# Designing an antibody Fv against a Bacteroides DUF3127 domain-containing protein

Target, a DUF3127 domain-containing protein from Bacteroides: MIYWIFHILIRQPHPKKNLFKYITMKCETEGKILVELPATSGISKNGKEWEKREFVIETNERYHSKMRFAMYSFDGPIENPPRIGDTVKVAFTVEAREYKNNWYNEVKAHRIELVTSK

Starting Fv, numbered sequentially along each of its heavy and light chains: VH: EVQLVQSGAEVKKPGSSVKVSCKASGGSFLSYIFSWVRQAPGQGLEWMGGIEGIFGTTNYAQKFQGRVTITADESTSTAYMELSSLRSEDTAVYYCARAERFNRHLLASWGQGTLVTVSS VL: NFMLTQPHSVSESPGKTVTISCTRSSGSIGDNYVYWYQQRPGSAPTTVIYRNDKRPSGVPDRFSGSIDSSSNSASLTISGLKTEDEADYYCQSYDDSINYYVFGGGTKLTVL

Predicted complex (target, then binder):
């Protein structure tokens, strides 16, 4: 027998007037994957498997700048990571993290698309 | 820990529309894909569509194309599903579910569900 | 476009073992990972198996998943059945060609 029932009706407060819109830095670049750094993984304190993959991309820009970026998954292994030699478009954000009194920028990917080319 | 909290139950008349919200707490909105899955009484799970958090790109199941609109508000970490031209067959519990962009095949977190009843 | 077919219901006694099948209509079952959800009455689904055969933290080891390429199917096996295992079970896969989540029709497990 399968019954499912009910949800608690929750009265929500009326929002106050809000004059701010948050602006999220969203950056994009395109380039070739040059380096795959060693994968790291582990088990979170909630018992969930996490994985971090890092890559170095050489951008298509005038100076062929390189960018190291990270991919994360917290609900299991990353699916379909890019491979060395792939040309990809990467959407990313940059956040600083402190470690042992030093500040480090992390470039975090949020979308990676393979560029099909010949 | 991530929680997905949905808006409350609704009773609607045939021909009207309903808009259900799903607020995500904890973690970034950007690297996630939010799906809507419905379940009519005594029936199975039916995927309706989804939206990606970073650019708002949508994908709809063909059955709902033209009647469903899924949107997201990054500033409030809230996804929305609006279903129009309601019929009695649309009476169901509507779930939001969240997947990670780079582990997108798993619907890892589910909201509590929102009962929508369509009756005259 | 593929479909996943599950038996409508299965039943078994406490302490016994049940297997719930999930058969893929086209393409190979091995082309895409299979996920299993448990749904108790009045509750949202929860994951009991991910990526064919892996258990999330907190899921008892009496739950197991497998793939059989010869029958083009996945299976959820629950050993040592308990009355709290009485629920609906859904298999799910993902069609990468159209980016759809594909659910099986669901199986009602009754523990007598």
């Amino acid at each position: 027998m399968i019954y499912w029932i009910f949800h608690i009706l929750i009265r929500q407060p009326h929002p106050k007037k809000n004059l701010f819109k948050y602006i999220t830095m969203k950056c994009e670049t395109e380039g070739k994957i040059l380096v795959e750094l060693p994968a790291t993984s582990g088990i979170s304190k909630n018992g969930k498997e996490w994985e971090k993959r890092e890559f170095v991309i050489e951008t298509n820009e005038r100076y062929h700048s390189k960018m190291r970026f990270a991919m994360y998954s917290f609900d299991g292994p990353i699916e379909n990571p890019p491979r060395i030699g792939d040309t990809v478009k990467v959407a990313f954000t940059v956040e600083a993290r402190e470690y042992k009194n030093n500040w480090y920028n992390e470039v975090k990917a949020h979308r990676i698309e393979l560029v099909t080319s010949k | 820990e991530v929680q997905l909290v949905q808006s409350g139950a609704e009773v609607k008349k045939p021909g009207s529309s309903v808009k259900v919200s799903c607020k995500a707490s904890g973690g970034s909105f950007l690297s996630y894909i939010f799906s809507w899955v419905r379940q009519a009484p005594g029936q199975g799970l039916e995927w309706m569509g989804g939206i990606e958090g970073i650019f708002g790109t949508t994908n709809y199941a063909q059955k709902f194309q033209g009647r469903v609109t899924i949107t997201a508000d990054e500033s409030t970490s809230t996804a929305y599903m609006e279903l129009s031209s309601l019929r009695s067959e649309d009476t169901a519990v509507y779930y939001c579910a969240r997947a990670e962009r780079f582990n997108r095949h798993l619907l890892a977190s589910w909201g509590q569900g929102t009962l929508v009843t369509v009756s005259s | 476009n593929f479909m996943l077919t599950q038996p409508h219901s299965v039943s078994e006694s406490p302490g016994k073992t049940v297997t719930i099948s999930c058969t893929r209509s086209s393409g190979s079952i091995g082309d895409n990972y299979v996920y299993w959800y448990q749904q108790r009455p009045g509750s949202a689904p929860t994951t009991v198996i991910y990526r064919n055969d892996k258990r999330p933290s907190g899921v008892p080891d009496r739950f197991s998943g497998s793939i059989d390429s010869s029958s083009n199917s996945a299976s959820l096996t629950i050993s040592g059945l308990k009355t709290e295992d009485e629920a609906d079970y859904y298999c799910q896969s993902y069609d990468d060609s159209i980016n759809y989540y594909v659910f099986g029709g669901g199986t009602k497990l009754t523990v007598l």

All structures and binding effects here are computed predictions, with no experimental measurements behind them.

## Round 1

What happens when heavy L106Y is paired with light S57H?

Result: Predicted binding is stronger, and this variant becomes the current lead. In CDR-H3, heavy L106 only grazes target D75, whereas tyrosine rests against it. In CDR-L2, histidine keeps the serine's contact with target G47 and also reaches N46. Both larger side chains plausibly add contact surface, so neither can take the credit alone.

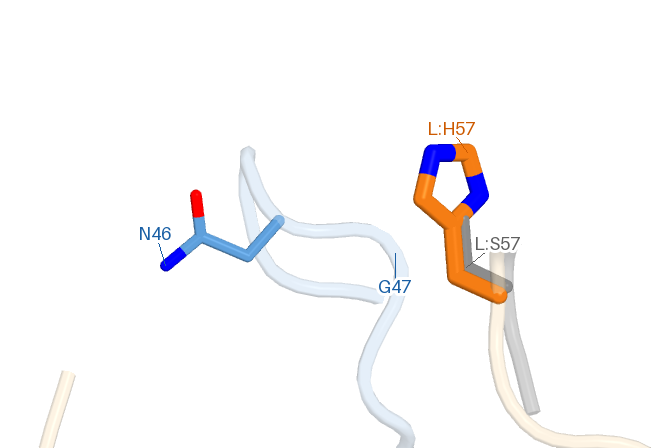
Light S57H is shown with the old side chain in gray, the new one in orange, and target N46 and G47 in blue. The close-ups each come from a single predicted structure, whose polar contacts are dashed; the discussion ignores those that don't recur across predictions.

## Round 2

How does the current lead respond to heavy R104L with light H57Y?

Result: The pair is predicted to impair binding severely and is dropped. In the lead, the backbone of heavy R104 hydrogen-bonds to target E79, and light H57 lies against target N46 and G47. The variant cannot be placed reliably on the target, so its contacts are unknown, and either swap could be responsible.

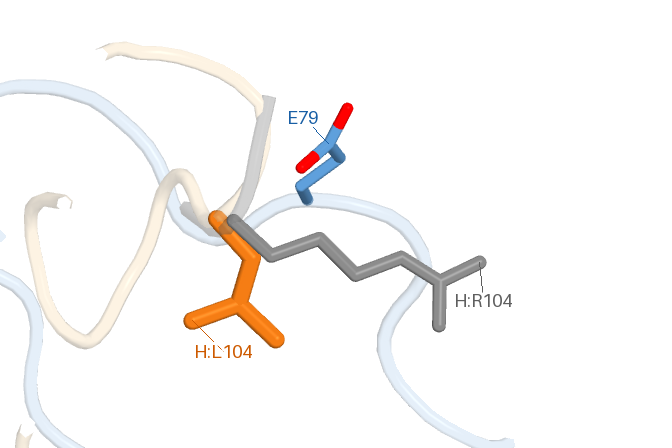
Heavy R104L is overlaid on the earlier design's pose beside target E79.

## Round 3

What does heavy E52K do in CDR-H2?

Result: Predicted binding is far weaker, so glutamate stays. Heavy E52 lies against target R111 and forms a salt bridge with it. No dependable model of the lysine complex emerges, but the charge reversal probably turns that attraction into repulsion.

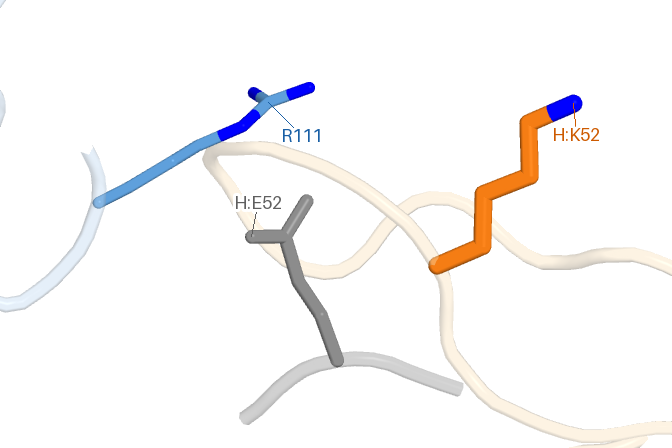
Heavy E52K appears with target R111, superimposed on the earlier design's pose.

## Round 4

How does heavy R101W fare in CDR-H3?

Result: The swap is computed to be favorable and joins the current lead. Heavy R101 touches target R111, putting like charges close together. Tryptophan keeps that contact and extends to target I112. The gain may come from relieving repulsion, from offering a broad aromatic face to the target's arginine, or from both.

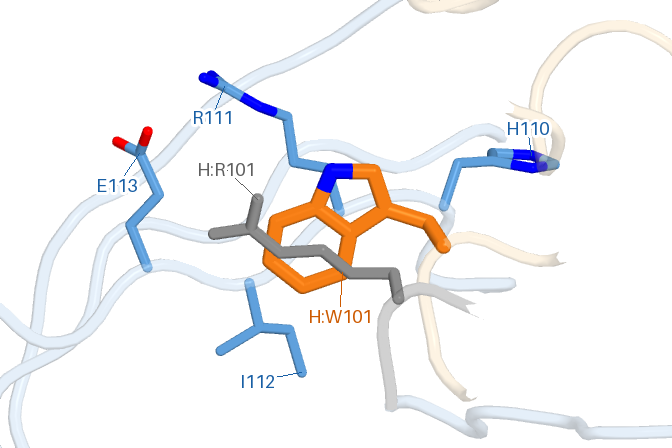
Heavy R101W is shown with target H110, R111, I112 and E113.

## Round 5

What follows from light R51E in CDR-L2?

Result: It is computed to be highly unfavorable, and the lead is unchanged. Light R51 rests on target P77 and hydrogen-bonds to its backbone. The variant's placement is uncertain, but glutamate cannot donate a hydrogen bond to a backbone carbonyl, and its charge may suit this acidic target loop poorly.

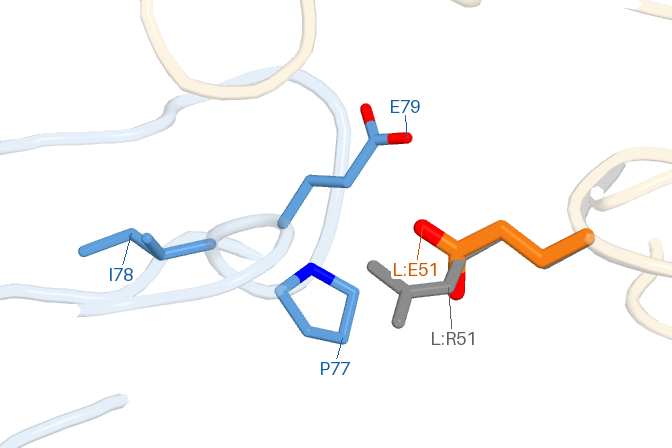
Light R51E is laid over the earlier design's pose near target P77, I78 and E79.

## Round 6

What is the effect of heavy F102L in CDR-H3?

Result: Predicted binding is about the same, and the lead keeps phenylalanine. Its ring nestles among target M71, I78, A109, H110, R111 and I112. Leucine retains only the M71 contact and the backbone-to-backbone hydrogen bond with target E79. Elsewhere, heavy W101 gains contact with target E113, and light R51 loses its bond to target P77. The contacts do not explain why so much lost packing costs so little.

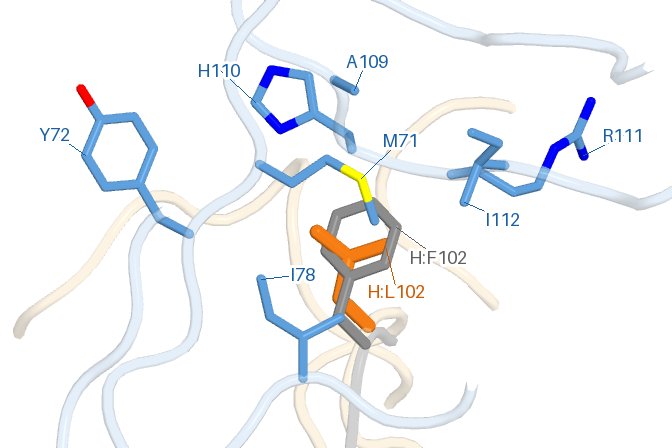
Heavy F102L is shown among target M71, Y72, I78, A109, H110, R111 and I112.

## Round 7

How do heavy W101L and heavy H105R perform together in CDR-H3?

Result: Predicted binding is much weaker, and neither swap is kept. Leucine touches target H110 and R111 but gives up the tryptophan's contact with I112. Heavy H105 hydrogen-bonds to target E79 through both backbone and side chain; arginine trades these bonds for a salt bridge, and the backbone bond from heavy R104 disappears too. The salt bridge may be a poor substitute for that network, though the leucine could also be at fault.

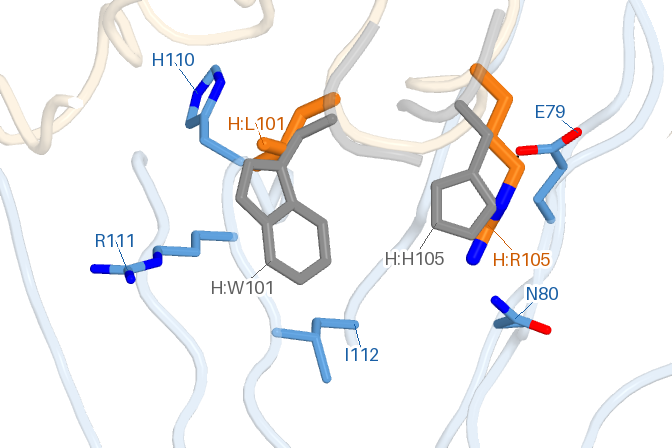
Heavy W101L and H105R appear with target E79, N80, H110, R111 and I112.

## Round 8

What does heavy R104Y do on its own?

Result: This swap is predicted to impair binding greatly, so arginine remains. The tyrosine variant has no trustworthy bound arrangement. Because heavy R104 bonds to target E79 through its backbone, that contact does not explain a side-chain preference. Its positive charge may help near the acidic target loop, or it may support the shape of CDR-H3.

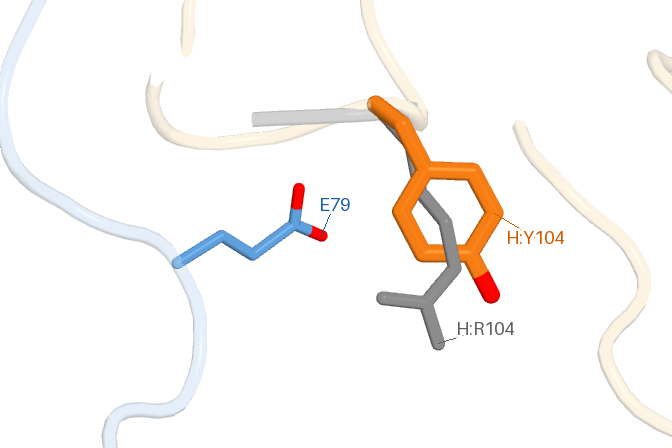
Heavy R104Y is superimposed on the earlier design's pose next to target E79.

## Round 9

How does heavy E100K affect the design?

Result: The change is computed to be strongly unfavorable and is set aside. Heavy E100, in CDR-H3, lies along target S73, F74 and D75, hydrogen-bonding to S73 and the backbones of F74 and D75. Lysine keeps only contact with F74, and the backbone bonds from heavy R104 and H105 to target E79 also vanish. Although glutamate sits near the like-charged target D75, its hydrogen bonds appear to outweigh that repulsion.

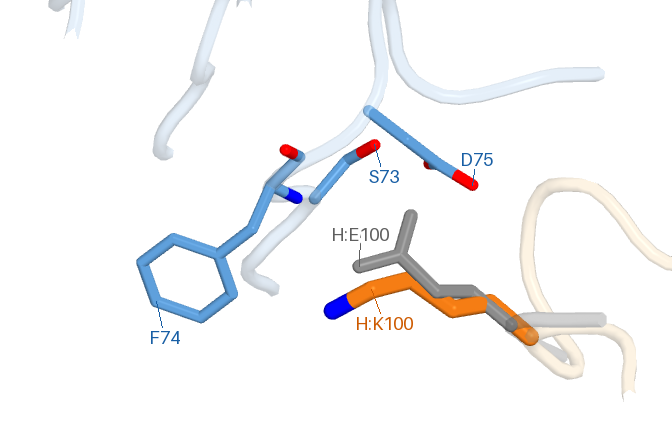
Heavy E100K is shown beside target S73, F74 and D75.

## Round 10

What happens with light R51W?

Result: Predicted binding is far weaker, leaving the lead as it is. The arginine's contact and hydrogen bond with target P77 have no counterpart to inspect, since the new complex is too uncertain. A rigid, neutral ring probably cannot reproduce the flexible reach and charged donor group of arginine.

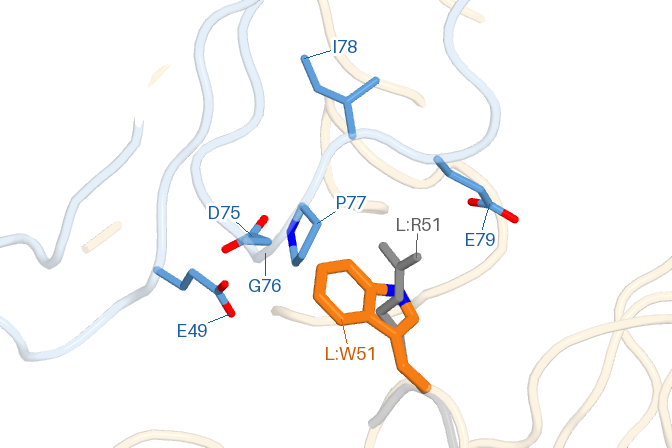
Light R51W is overlaid on the earlier design's pose with target E49, D75, G76, P77, I78 and E79.

## Round 11

How does heavy H105T compare with the current lead?

Result: Threonine is predicted to improve binding and is carried forward. Like histidine, it sits against target E79 and hydrogen-bonds to it through both backbone and side chain. The unchanged contacts do not explain the gain, though a compact hydroxyl donor may meet the carboxylate with better geometry.

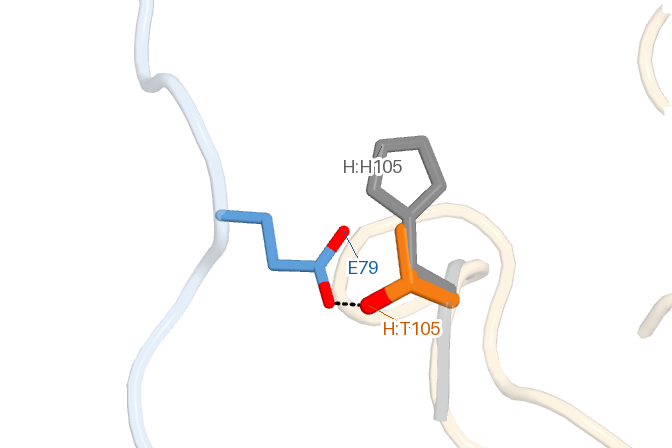
Heavy H105T is shown next to target E79.

## Round 12

What comes of combining heavy R104K with light H57L?

Result: Predicted binding is essentially unchanged, and neither swap is adopted. Lysine preserves the backbone bond to target E79, while leucine keeps contact with target G47 but loses N46. Set against the leucine and tyrosine variants at heavy 104, this suggests that positive charge matters there, although the paired swaps could offset each other.

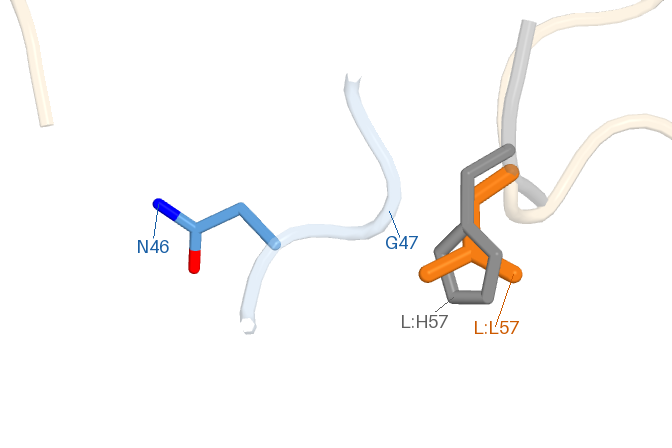
Light H57L appears with target N46 and G47.

## Round 13

How does the design fare with heavy E52Y and heavy E100Y?

Result: The combination is computed to be very unfavorable, so both glutamates stay. Heavy Y52 still touches target R111 but forms no salt bridge. Heavy Y100 lies against target F74 and D75 without the glutamate's hydrogen bonds, and heavy I54 loses its backbone bond to target K26. New contacts from heavy S31 and W101 apparently cannot make up for these polar interactions, though the cost of each swap is unresolved.

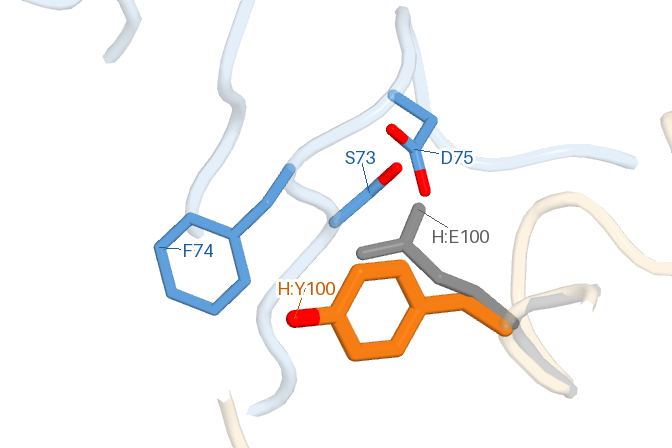
Heavy E100Y is drawn with target S73, F74 and D75.

## Round 14

What is the effect of light R51V?

Result: Valine is predicted to impair binding sharply and is rejected. No reliable complex is obtained, and a short nonpolar side chain cannot supply the arginine's hydrogen bond to target P77. With glutamate and tryptophan faring similarly, the position seems to need some combination of length, positive charge and hydrogen-bond donation.

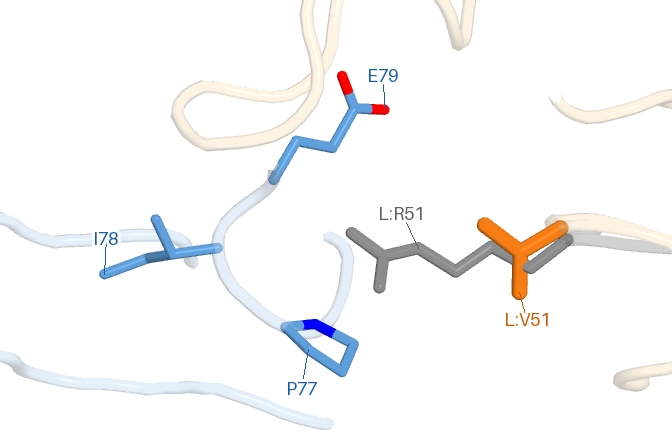
Light R51V is placed on the earlier design's pose beside target P77, I78 and E79.

## Round 15

What does heavy T105D do?

Result: Predicted binding is much weaker, and threonine is retained. Heavy T105 hydrogen-bonds directly to target E79, whereas the aspartate variant cannot be positioned with confidence. Aspartate would remove a side-chain donor and set one carboxylate against another, a likely reason for the loss.

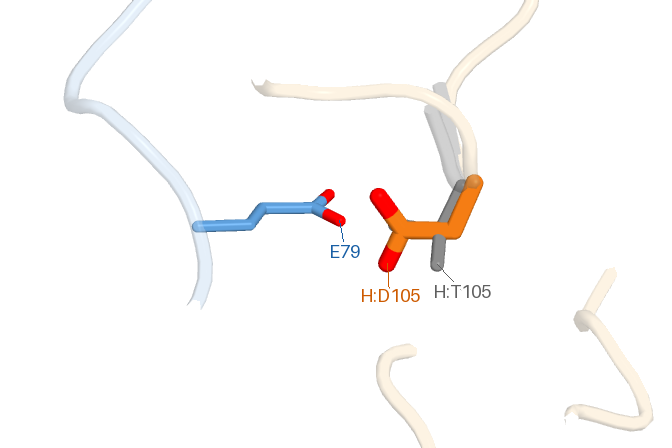
Heavy T105D is shown with target E79, overlaid on the earlier design's pose.

## Round 16

What happens when heavy L30G accompanies heavy A108G?

Result: The pair is computed to be unfavorable, and the lead stands. Heavy L30 in CDR-H1 leans on target H110, and heavy A108 in CDR-H3 on target D75; the glycines hardly reach either. Among other shifts, light Y50 gains a bond to the backbone of target D75, while heavy E74 loses its salt bridge with target K26. Reduced packing or added flexibility at either site could be the cause.

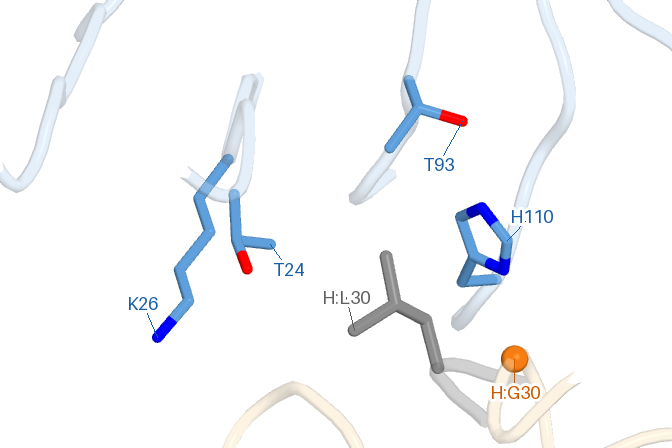
Heavy L30G appears with target T24, K26, T93 and H110.

## Round 17

How does the current lead respond to heavy E100T?

Result: Predicted binding is weaker, so the swap is not kept. Threonine only brushes target D75 and loses the glutamate's hydrogen bonds to target S73, F74 and D75. Heavy N103 picks up a bond to target S73 but gives up its own to the D75 backbone. Removing the like charge is not enough, probably because threonine is too short to replace the glutamate's bonds.

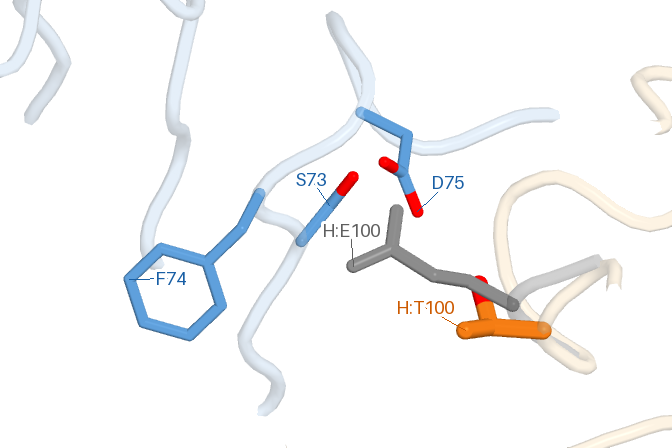
Heavy E100T is shown near target S73, F74 and D75.

## The final design

The best design is the lead from round 11, carrying heavy R101W, H105T and L106Y with light S57H. Its predicted binding is far stronger than that of the starting Fv, and its interface is modelled with confidence.

Final sequence: VH: EVQLVQSGAEVKKPGSSVKVSCKASGGSFLSYIFSWVRQAPGQGLEWMGGIEGIFGTTNYAQKFQGRVTITADESTSTAYMELSSLRSEDTAVYYCARAEWFNRTYLASWGQGTLVTVSS VL: NFMLTQPHSVSESPGKTVTISCTRSSGSIGDNYVYWYQQRPGSAPTTVIYRNDKRPHGVPDRFSGSIDSSSNSASLTISGLKTEDEADYYCQSYDDSINYYVFGGGTKLTVL

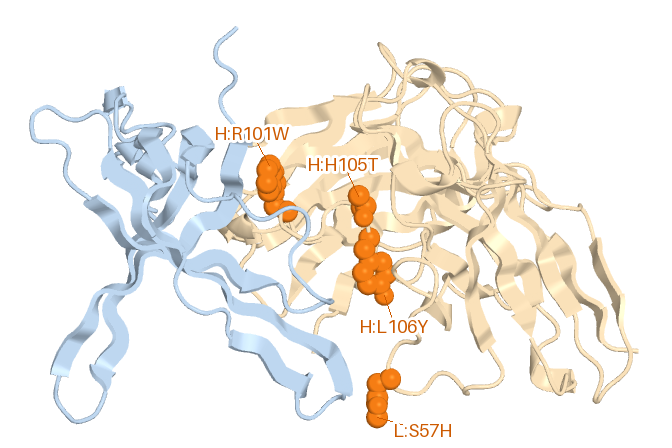
The whole final complex shows the target in pale blue and the binder in pale orange, with side chains that differ from the start as orange spheres.

## What this target wants from a binder

The predictions favor well-placed hydrogen bonds to the target stretch from S73 to E79. Glutamate at heavy 100 accepts them from target S73 and the adjoining backbone. Threonine, a small neutral donor, does best at heavy 105, facing target E79. Arginine is preferred at light 51, against target P77, and heavy 104 appears to suit arginine or lysine.

Around target R111, the predictions favor an acidic side chain at heavy 52 and tryptophan over arginine at heavy 101. Heavy 102 accepts either phenylalanine or leucine. Heavy Y106 and light H57 help as a pair, and heavy L30 and A108 together do better than glycines.

The changes to avoid are charge reversals at heavy 52, heavy 100 and light 51, an acid at heavy 105, and hydrophobic or aromatic replacements for the arginines at light 51 and heavy 104. Charge alone is an incomplete guide: in these models, a residue beside a like charge can be worth keeping for its hydrogen bonds, and a new salt bridge does not guarantee stronger predicted binding.